# Mutating a minibinder against Rickettsiales AlkB

The target is the alkylated DNA repair protein AlkB from Rickettsiales.

Target sequence: MTLFASEIPNIEGLSYATNYITLEQEQFLIDRIDKQPWLSDLKRRVQHYGYKYDYKARRITPDLKIADVPAWLQILPSFDQVIINEYRAGQGITPHIDCIPCFGDTICIVSLLEDCEMILENAGVKHSIILHQKSLLKLEGEARYKWKHSIPQRKSNINNRRVSITYRKVIL

Starting minibinder: MSLEEEFEEAFKRIFSLYSKGKIDEEEFKESVAFLKSIVENNGYSMEILSVYKNGISVRIEPKR

Folding the sequences together gives this model.
Amino acid sequence: MTLFASEIPNIEGLSYATNYITLEQEQFLIDRIDKQPWLSDLKRRVQHYGYKYDYKARRITPDLKIADVPAWLQILPSFDQVIINEYRAGQGITPHIDCIPCFGDTICIVSLLEDCEMILENAGVKHSIILHQKSLLKLEGEARYKWKHSIPQRKSNINNRRVSITYRKVIL
Amino acid sequence: MSLEEEFEEAFKRIFSLYSKGKIDEEEFKESVAFLKSIVENNGYSMEILSVYKNGISVRIEPKR
């Protein structure tokens, strides 16, 4: 086994690709992202495209439709909602499974800028994985429906800035 | 869905925004060029075959 072959746990439906984009492609995305307004309602900054999501609600309805996903974010298939999260030192997201009645079978996460630790946990088992700059993570099957994912709030996890682009298909 | 079909769907979404007047020709061309660069970075080639008033035809296939 090589270092390149052993970076993620063997969870059904979990797949991970390093260098899904190039540094130049990352810079293009960051430049466009940083020209858009940020919402600061959470402890971290976010942008929403396609549909609003209120994680207190158990579903998404057509009246939650907002601005279409921009053309420059249309680089992955069959998604009609995009959430962009910015993480700084001490910021994270608590363990969760993305709303099951709200979103489809596949969730894709593109990671930009700084590497980030993600924790996957199910039934007392925890895995720590590193989401590298420029990578694509896919959550399907058990990874989508049984394993909670989180980003720890430790100040050492993200020292400066990490940005994620999360693609989801909405179920209406 | 295969990766080819995934990229084709992404292209169709960009074209839909353009055809509905939500983006102009410059943004359409820039967005398509960016998608094409992502497609090529991932081992595929992308060619626009035809553009019709109500549709578009694109070929995405593994690089030789």

All structures and binding changes described here were predicted by a computational model, and none was measured.

## Trial 1: F34W

Introduced into the starting binder, F34W was a large setback for predicted binding. F34, on the binder's second helix, had rested against Q25, F28, L29 and I75 of the target, a mostly hydrophobic patch that suits a phenyl ring. With tryptophan there, the model could not place the binder reliably. Tryptophan is also aromatic, but it is bulkier and carries a polar NH, so the site may be too snug for it. F34 stayed.

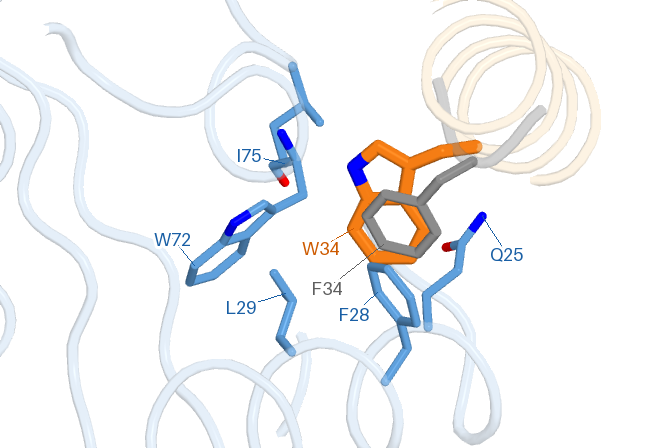
F34W beside target residues Q25, F28, L29, W72 and I75, with the old side chain in gray, the new one in orange and the target's residues in blue. Here and below, any dashes link polar atoms that lie close in one sampled model; the discussion ignores those that don't recur across predictions.

## Trial 2: I14L and I38E

Taken together, I14L and I38E appeared to strongly disfavor binding, leaving no dependable model of the complex. On the binder's first helix, I14 had touched the target's A71 and Q74. On the second, I38 had nestled among the target's Y20, I21, Q25 and I75.

Swapping isoleucine for leucine changes only shape, whereas glutamate brings a charge into largely nonpolar surroundings, where it would have to give up its water. That makes I38E the likelier cause, but neither mutation was tested alone. Both were discarded.

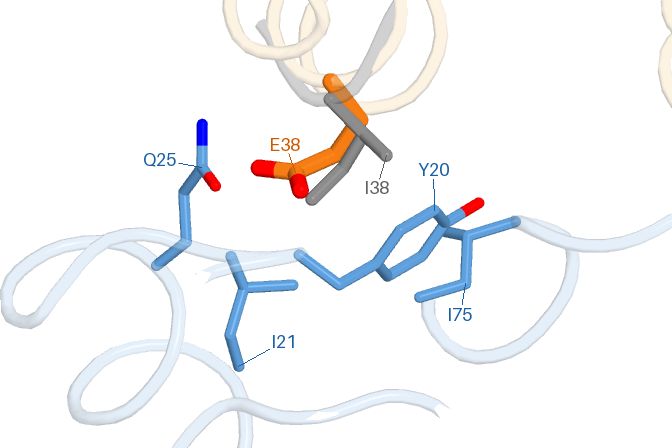
I38E, laid onto the earlier design's pose, with target residues Y20, I21, Q25 and I75.

## Trial 3: S37V

Given S37V, the binder was expected to bind the target much less well. S37, on the second helix, had hydrogen-bonded to the target's Q25 through both its backbone and its side chain. Valine has no hydroxyl to offer and adds a branch right beside the backbone. Either difference could explain why the variant had no well-defined position on the target, and the serine was kept.

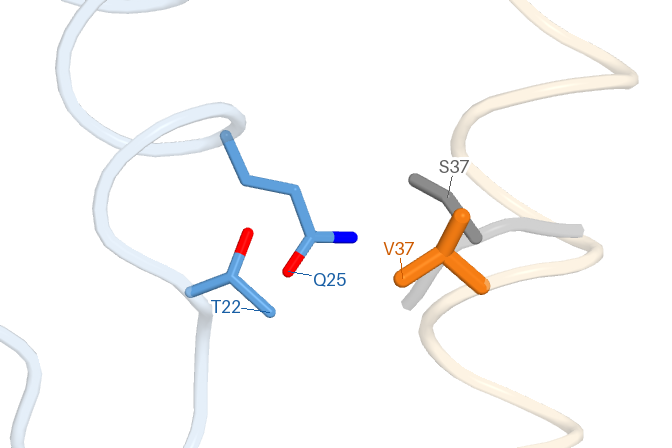
S37V next to the target's T22 and Q25.

## Trial 4: E6V and K22F

The combination of E6V and K22F was a setback for predicted binding. The binder's E6, early in the first helix, had lain against the target's P77 and formed a salt bridge with its K138. The binder's K22, in the loop between the helices, had paired with the target's D68.

Neither valine nor phenylalanine can form a salt bridge, and the variant's placement became uncertain. The lost charge pairs are a plausible reason, though their separate contributions are unknown. The starting design remained the best so far.

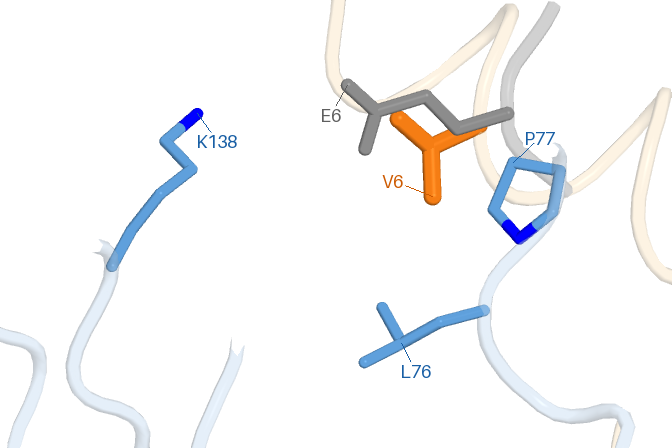
E6V with target residues L76, P77 and K138.

## Trial 5: L17G and K22R

As a pair, L17G and K22R appeared to weigh heavily against binding, and no convincing complex emerged. L17, on the binder's first helix, had covered the target's D68 and A71, while the binder's K22 supplied the salt bridge to D68.

Arginine keeps the positive charge and could in principle keep that bridge. Glycine removes the side chain altogether and tends to destabilize helices, so suspicion falls mainly on L17G, although this trial could not separate the two. Neither was carried forward.

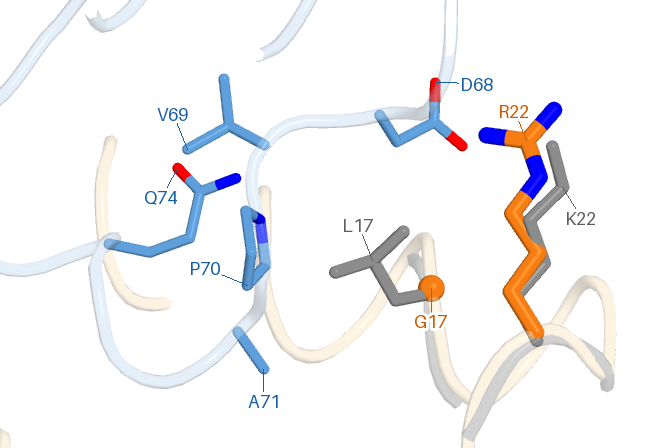
L17G and K22R, laid onto the earlier design's pose, near the target's D68, V69, P70, A71 and Q74.

## Trial 6: A10S and N41H

With A10S and N41H, the binder was predicted to bind the target better. On the first helix, A10 had simply touched the target's I75. Serine preserved that contact and added a hydrogen bond to the backbone of the target's L76, putting a polar group to use with very little extra bulk.

On the second helix, N41 had hydrogen-bonded to the target's backbone at N19 and Y20 and leaned on T22. Histidine kept the N19 bond and the T22 contact, gave up the Y20 bond and brought its ring against I21. Nearby, the binder's I38 lost contact with the target's Y20.

The new hydrogen bond, the ring packing or both may have outweighed those losses. This double mutant became the best design so far.

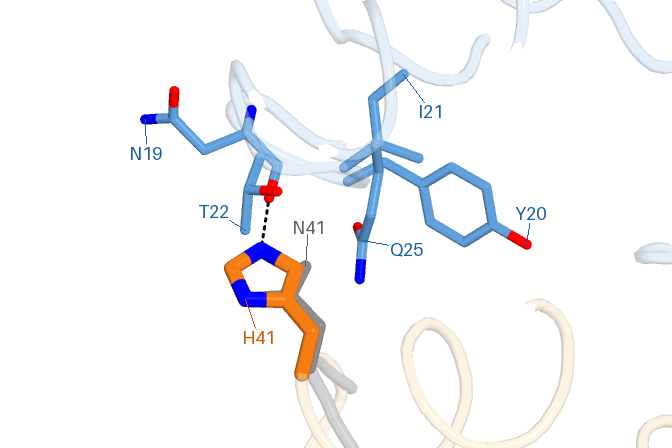
N41H alongside target residues N19, Y20, I21, T22 and Q25.

## Trial 7: E9M

Introduced into this new design, E9M was a neutral change for predicted binding. E9, on the binder's first helix, had touched the target's S78 and hydrogen-bonded to it, whereas methionine only grazed that residue. The bond was apparently worth little, perhaps because water can replace such bonds at the rim of an interface. The mutation was not adopted in this trial.

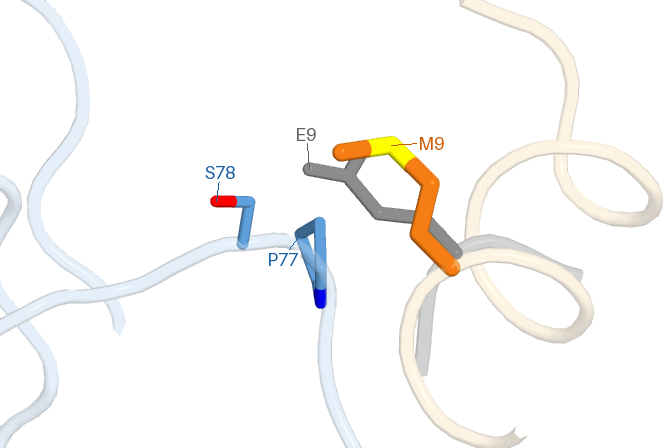
E9M near the target's P77 and S78.

## Trial 8: E27V and E30S

Taken together, E27V and E30S appeared to be very unfavorable for binding. Both sit on the binder's second helix. E27 had only brushed the target's A71 and W72, but E30 had lain against the target's F28 and formed a salt bridge with R32.

Serine is short and uncharged, so it cannot replace that bridge, and both new residues favor helices less than glutamate does. Either effect might account for the model's failure to settle on a complex. Both glutamates stayed.

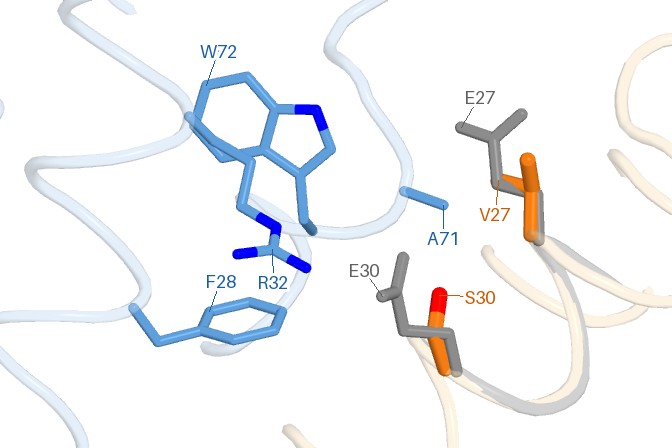
E27V and E30S, laid onto the earlier design's pose, with the target's F28, R32, A71 and W72.

## Trial 9: S37T

Given S37T, the binder was expected to bind far worse. Threonine retains a hydroxyl like the one the binder's S37 used to reach the target's Q25, yet this variant could not be placed reliably either.

A missing hydroxyl therefore cannot explain both results at this position. Valine and threonine both branch at the first side-chain carbon, which suggests that the branch crowds Q25 or strains the binder's helix. S37 was again retained.

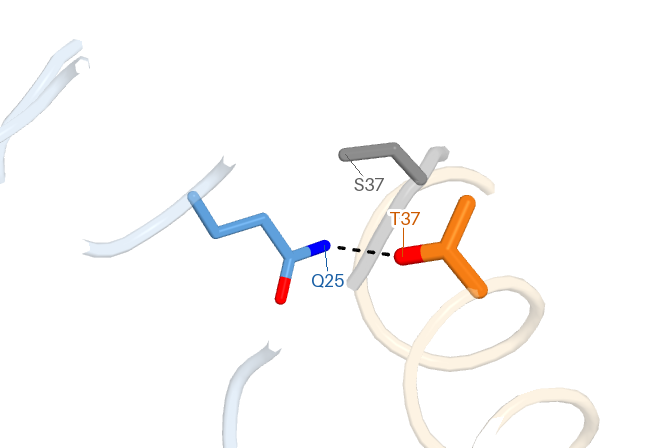
S37T beside the target's Q25.

## Trial 10: L17E

L17E dealt a large setback to predicted binding, with no trustworthy arrangement of the two proteins. The binder's leucine had fitted against the target's D68 and A71. Glutamate would put a negative charge beside the aspartate and make a poor partner for the alanine's methyl group.

Glycine had also fared badly here, albeit alongside another mutation. The loss of leucine's nonpolar packing could explain both results, with charge repulsion as an added cost this time. L17 stayed.

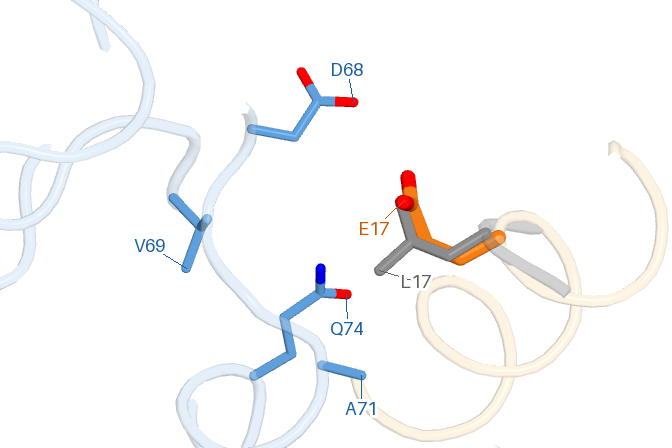
L17E with target residues D68, V69, A71 and Q74.

## Trial 11: S10F

Taken on its own, S10F appeared to strongly disfavor binding. The binder's S10 had sat against the target's I75 and hydrogen-bonded to the backbone of L76, and the phenylalanine variant gave no clear docking position.

Alanine had been tolerated without that hydrogen bond, so size is the more likely problem. The first helix seems to pass too close to the target here to admit a ring. The mutation was dropped.

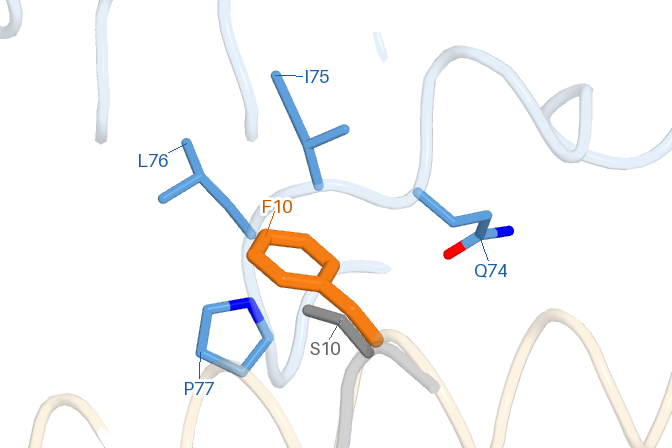
S10F, laid onto the earlier design's pose, by the target's Q74, I75, L76 and P77.

## Trial 12: N42Q

With N42Q, the binder was predicted to bind the target better. N42, at the end of the second helix, had touched the target's Y20 and hydrogen-bonded to its backbone, and glutamine did the same. The contacts do not explain the gain, although the longer side chain might let the same amide reach its partner more comfortably. The Q42 variant became the best design so far.

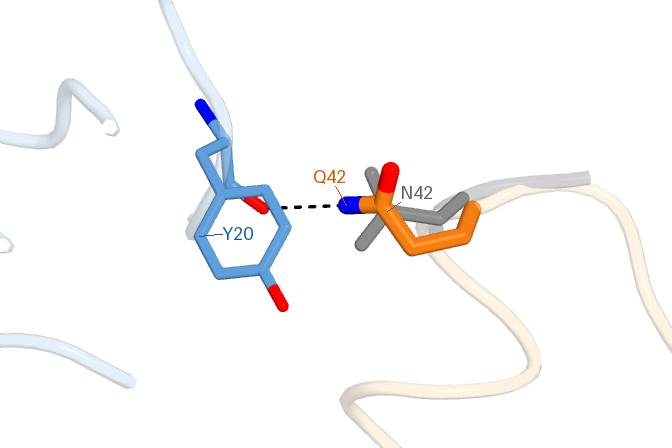
N42Q next to the target's Y20.

## Trial 13: R13N

Introduced into that design, R13N was an improvement for predicted binding. R13, on the binder's first helix, had pressed against the target's Q74 and S78 and hydrogen-bonded to the backbone of F79. It had also held a positive charge close to the target's K169.

The shorter, neutral asparagine made only glancing contact with the target's Q74 and P77, and elsewhere the binder's E30 stopped packing against F28. Since the design improved while losing contacts, relief of the repulsion with K169 is a reasonable inference. N13 was carried forward.

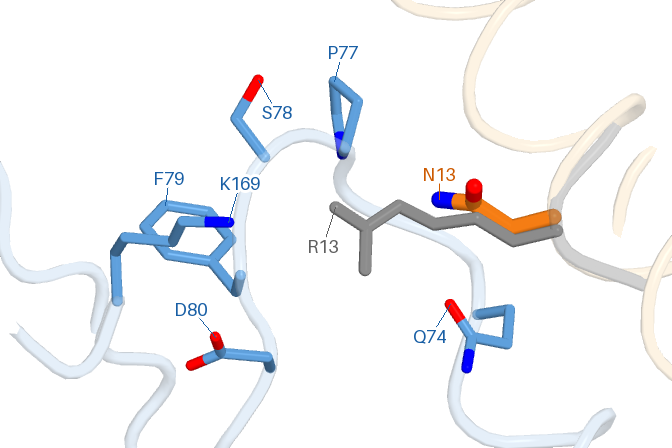
R13N with target residues Q74, P77, S78, F79, D80 and K169.

## Trial 14: Q42N and K53G

Taken together, Q42N and K53G appeared to be binding-neutral. Restored to binder position 42, asparagine made the same packing contact and backbone hydrogen bond with the target's Y20 as glutamine had. Position 53, in a binder loop, had no consistent contact with the target as either lysine or glycine. Elsewhere, the binder's E30 regained the target's F28 and its I38 gained I21, while its L35 lost I75.

Undoing N42Q thus had no visible cost here. K53G may have compensated, or glutamine's advantage may depend on the rest of the sequence. Neither mutation was kept.

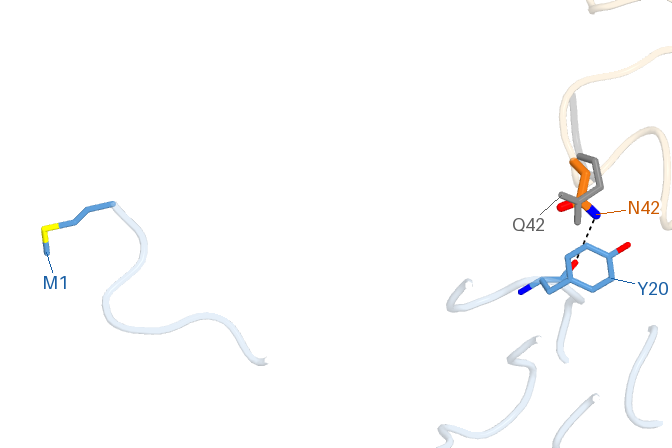
Q42N near the target's M1 and Y20.

## Trial 15: E9M and I56L

Given E9M and I56L, the binder was expected to bind the target better. By now, the binder's E9 lay against the target's P77 and hydrogen-bonded to S78. Methionine gave up the bond but kept the contact with P77, whose nonpolar ring suits it. Position 56, on the binder's second strand, made no lasting target contact before or after. The binder's S10 also gained a hydrogen bond to the backbone of the target's I75.

E9M alone had been neutral, so I56L may have helped by adjusting the binder's own packing. However, that earlier test used a design without Q42 and N13, so the credit cannot be assigned. Both mutations entered the best design so far.

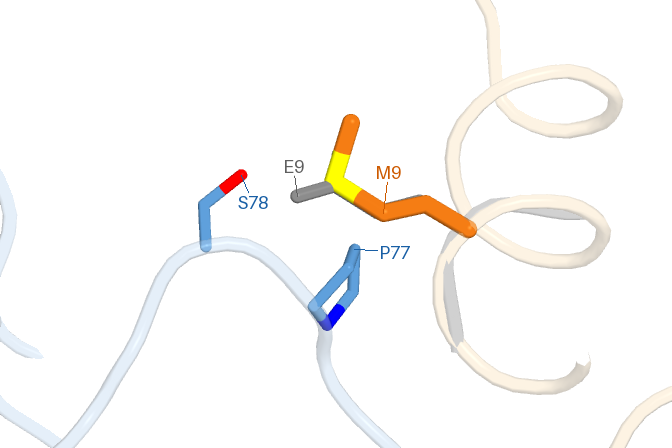
E9M beside target residues P77 and S78.

## Trial 16: S31F

Introduced into this binder, S31F was a setback for predicted binding. S31, on the second helix, had touched the target's A71. Phenylalanine kept that contact and reached the target's aromatic F28 and W72 as well, while the binder's S10 and N13 picked up contacts with the target's Q74.

However, the binder's L17 came away from the target's D68, and its K22 lost the salt bridge to that same residue. The ring may have propped the binder into a different position, costing more at D68 than it gained elsewhere. S31 was kept.

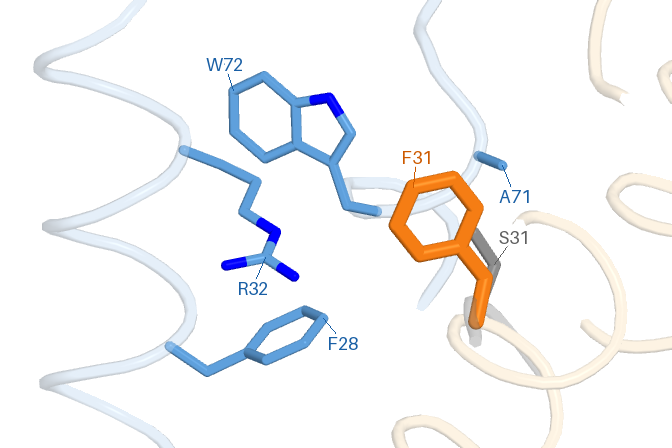
S31F with target residues F28, R32, A71 and W72.

## The final design

The best design overall came from trial 15 and carried E9M, A10S, R13N, N41H, N42Q and I56L. It was predicted to bind far better than the starting design, and its interface was modelled with confidence.

Final sequence: MSLEEEFEMSFKNIFSLYSKGKIDEEEFKESVAFLKSIVEHQGYSMEILSVYKNGLSVRIEPKR

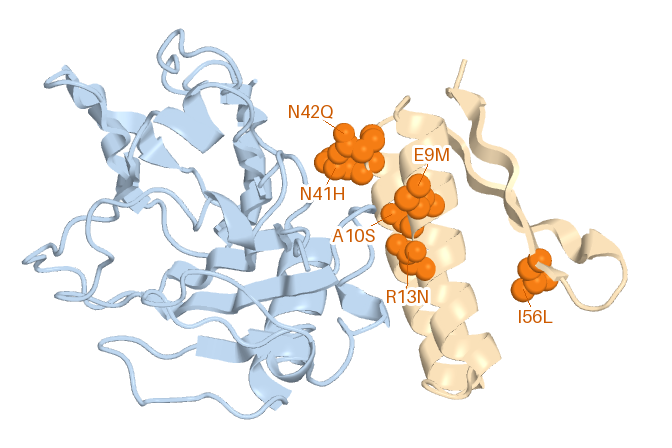
The whole final complex, with the target in pale blue, the binder in pale orange and the side chains that differ from the start as orange spheres.

## What this target wants from a binder

The predictions favor a hydrophobic center, with the binder's F34, L35 and I38 gathered around the target's I75 and F34 also reaching F28 and L29. On the first helix, they favor nonpolar side chains at binder positions 14 and 17, facing the target's Q74, A71 and D68. Tryptophan at 34 and glutamate at 17 are best avoided, and probably a charge at 38 too.

Close approaches appear to need small residues. The favored choice is serine at binder position 10 by the target's I75, at 31 by A71 and at 37 by Q25. Phenylalanine at 10 or 31 and the branched valine or threonine at 37 all lowered predicted binding.

Around the edge, the predictions favor the binder's H41 and an amide at 42, both hydrogen-bonding to the target's backbone at N19 and Y20, and they accept methionine at 9 against P77. The salt bridges from the binder's K22 to D68 and from its E30 to R32 look worth preserving, though neither was tested in isolation. At binder position 13, the predictions favor a short, neutral side chain over a positive charge near the target's K169.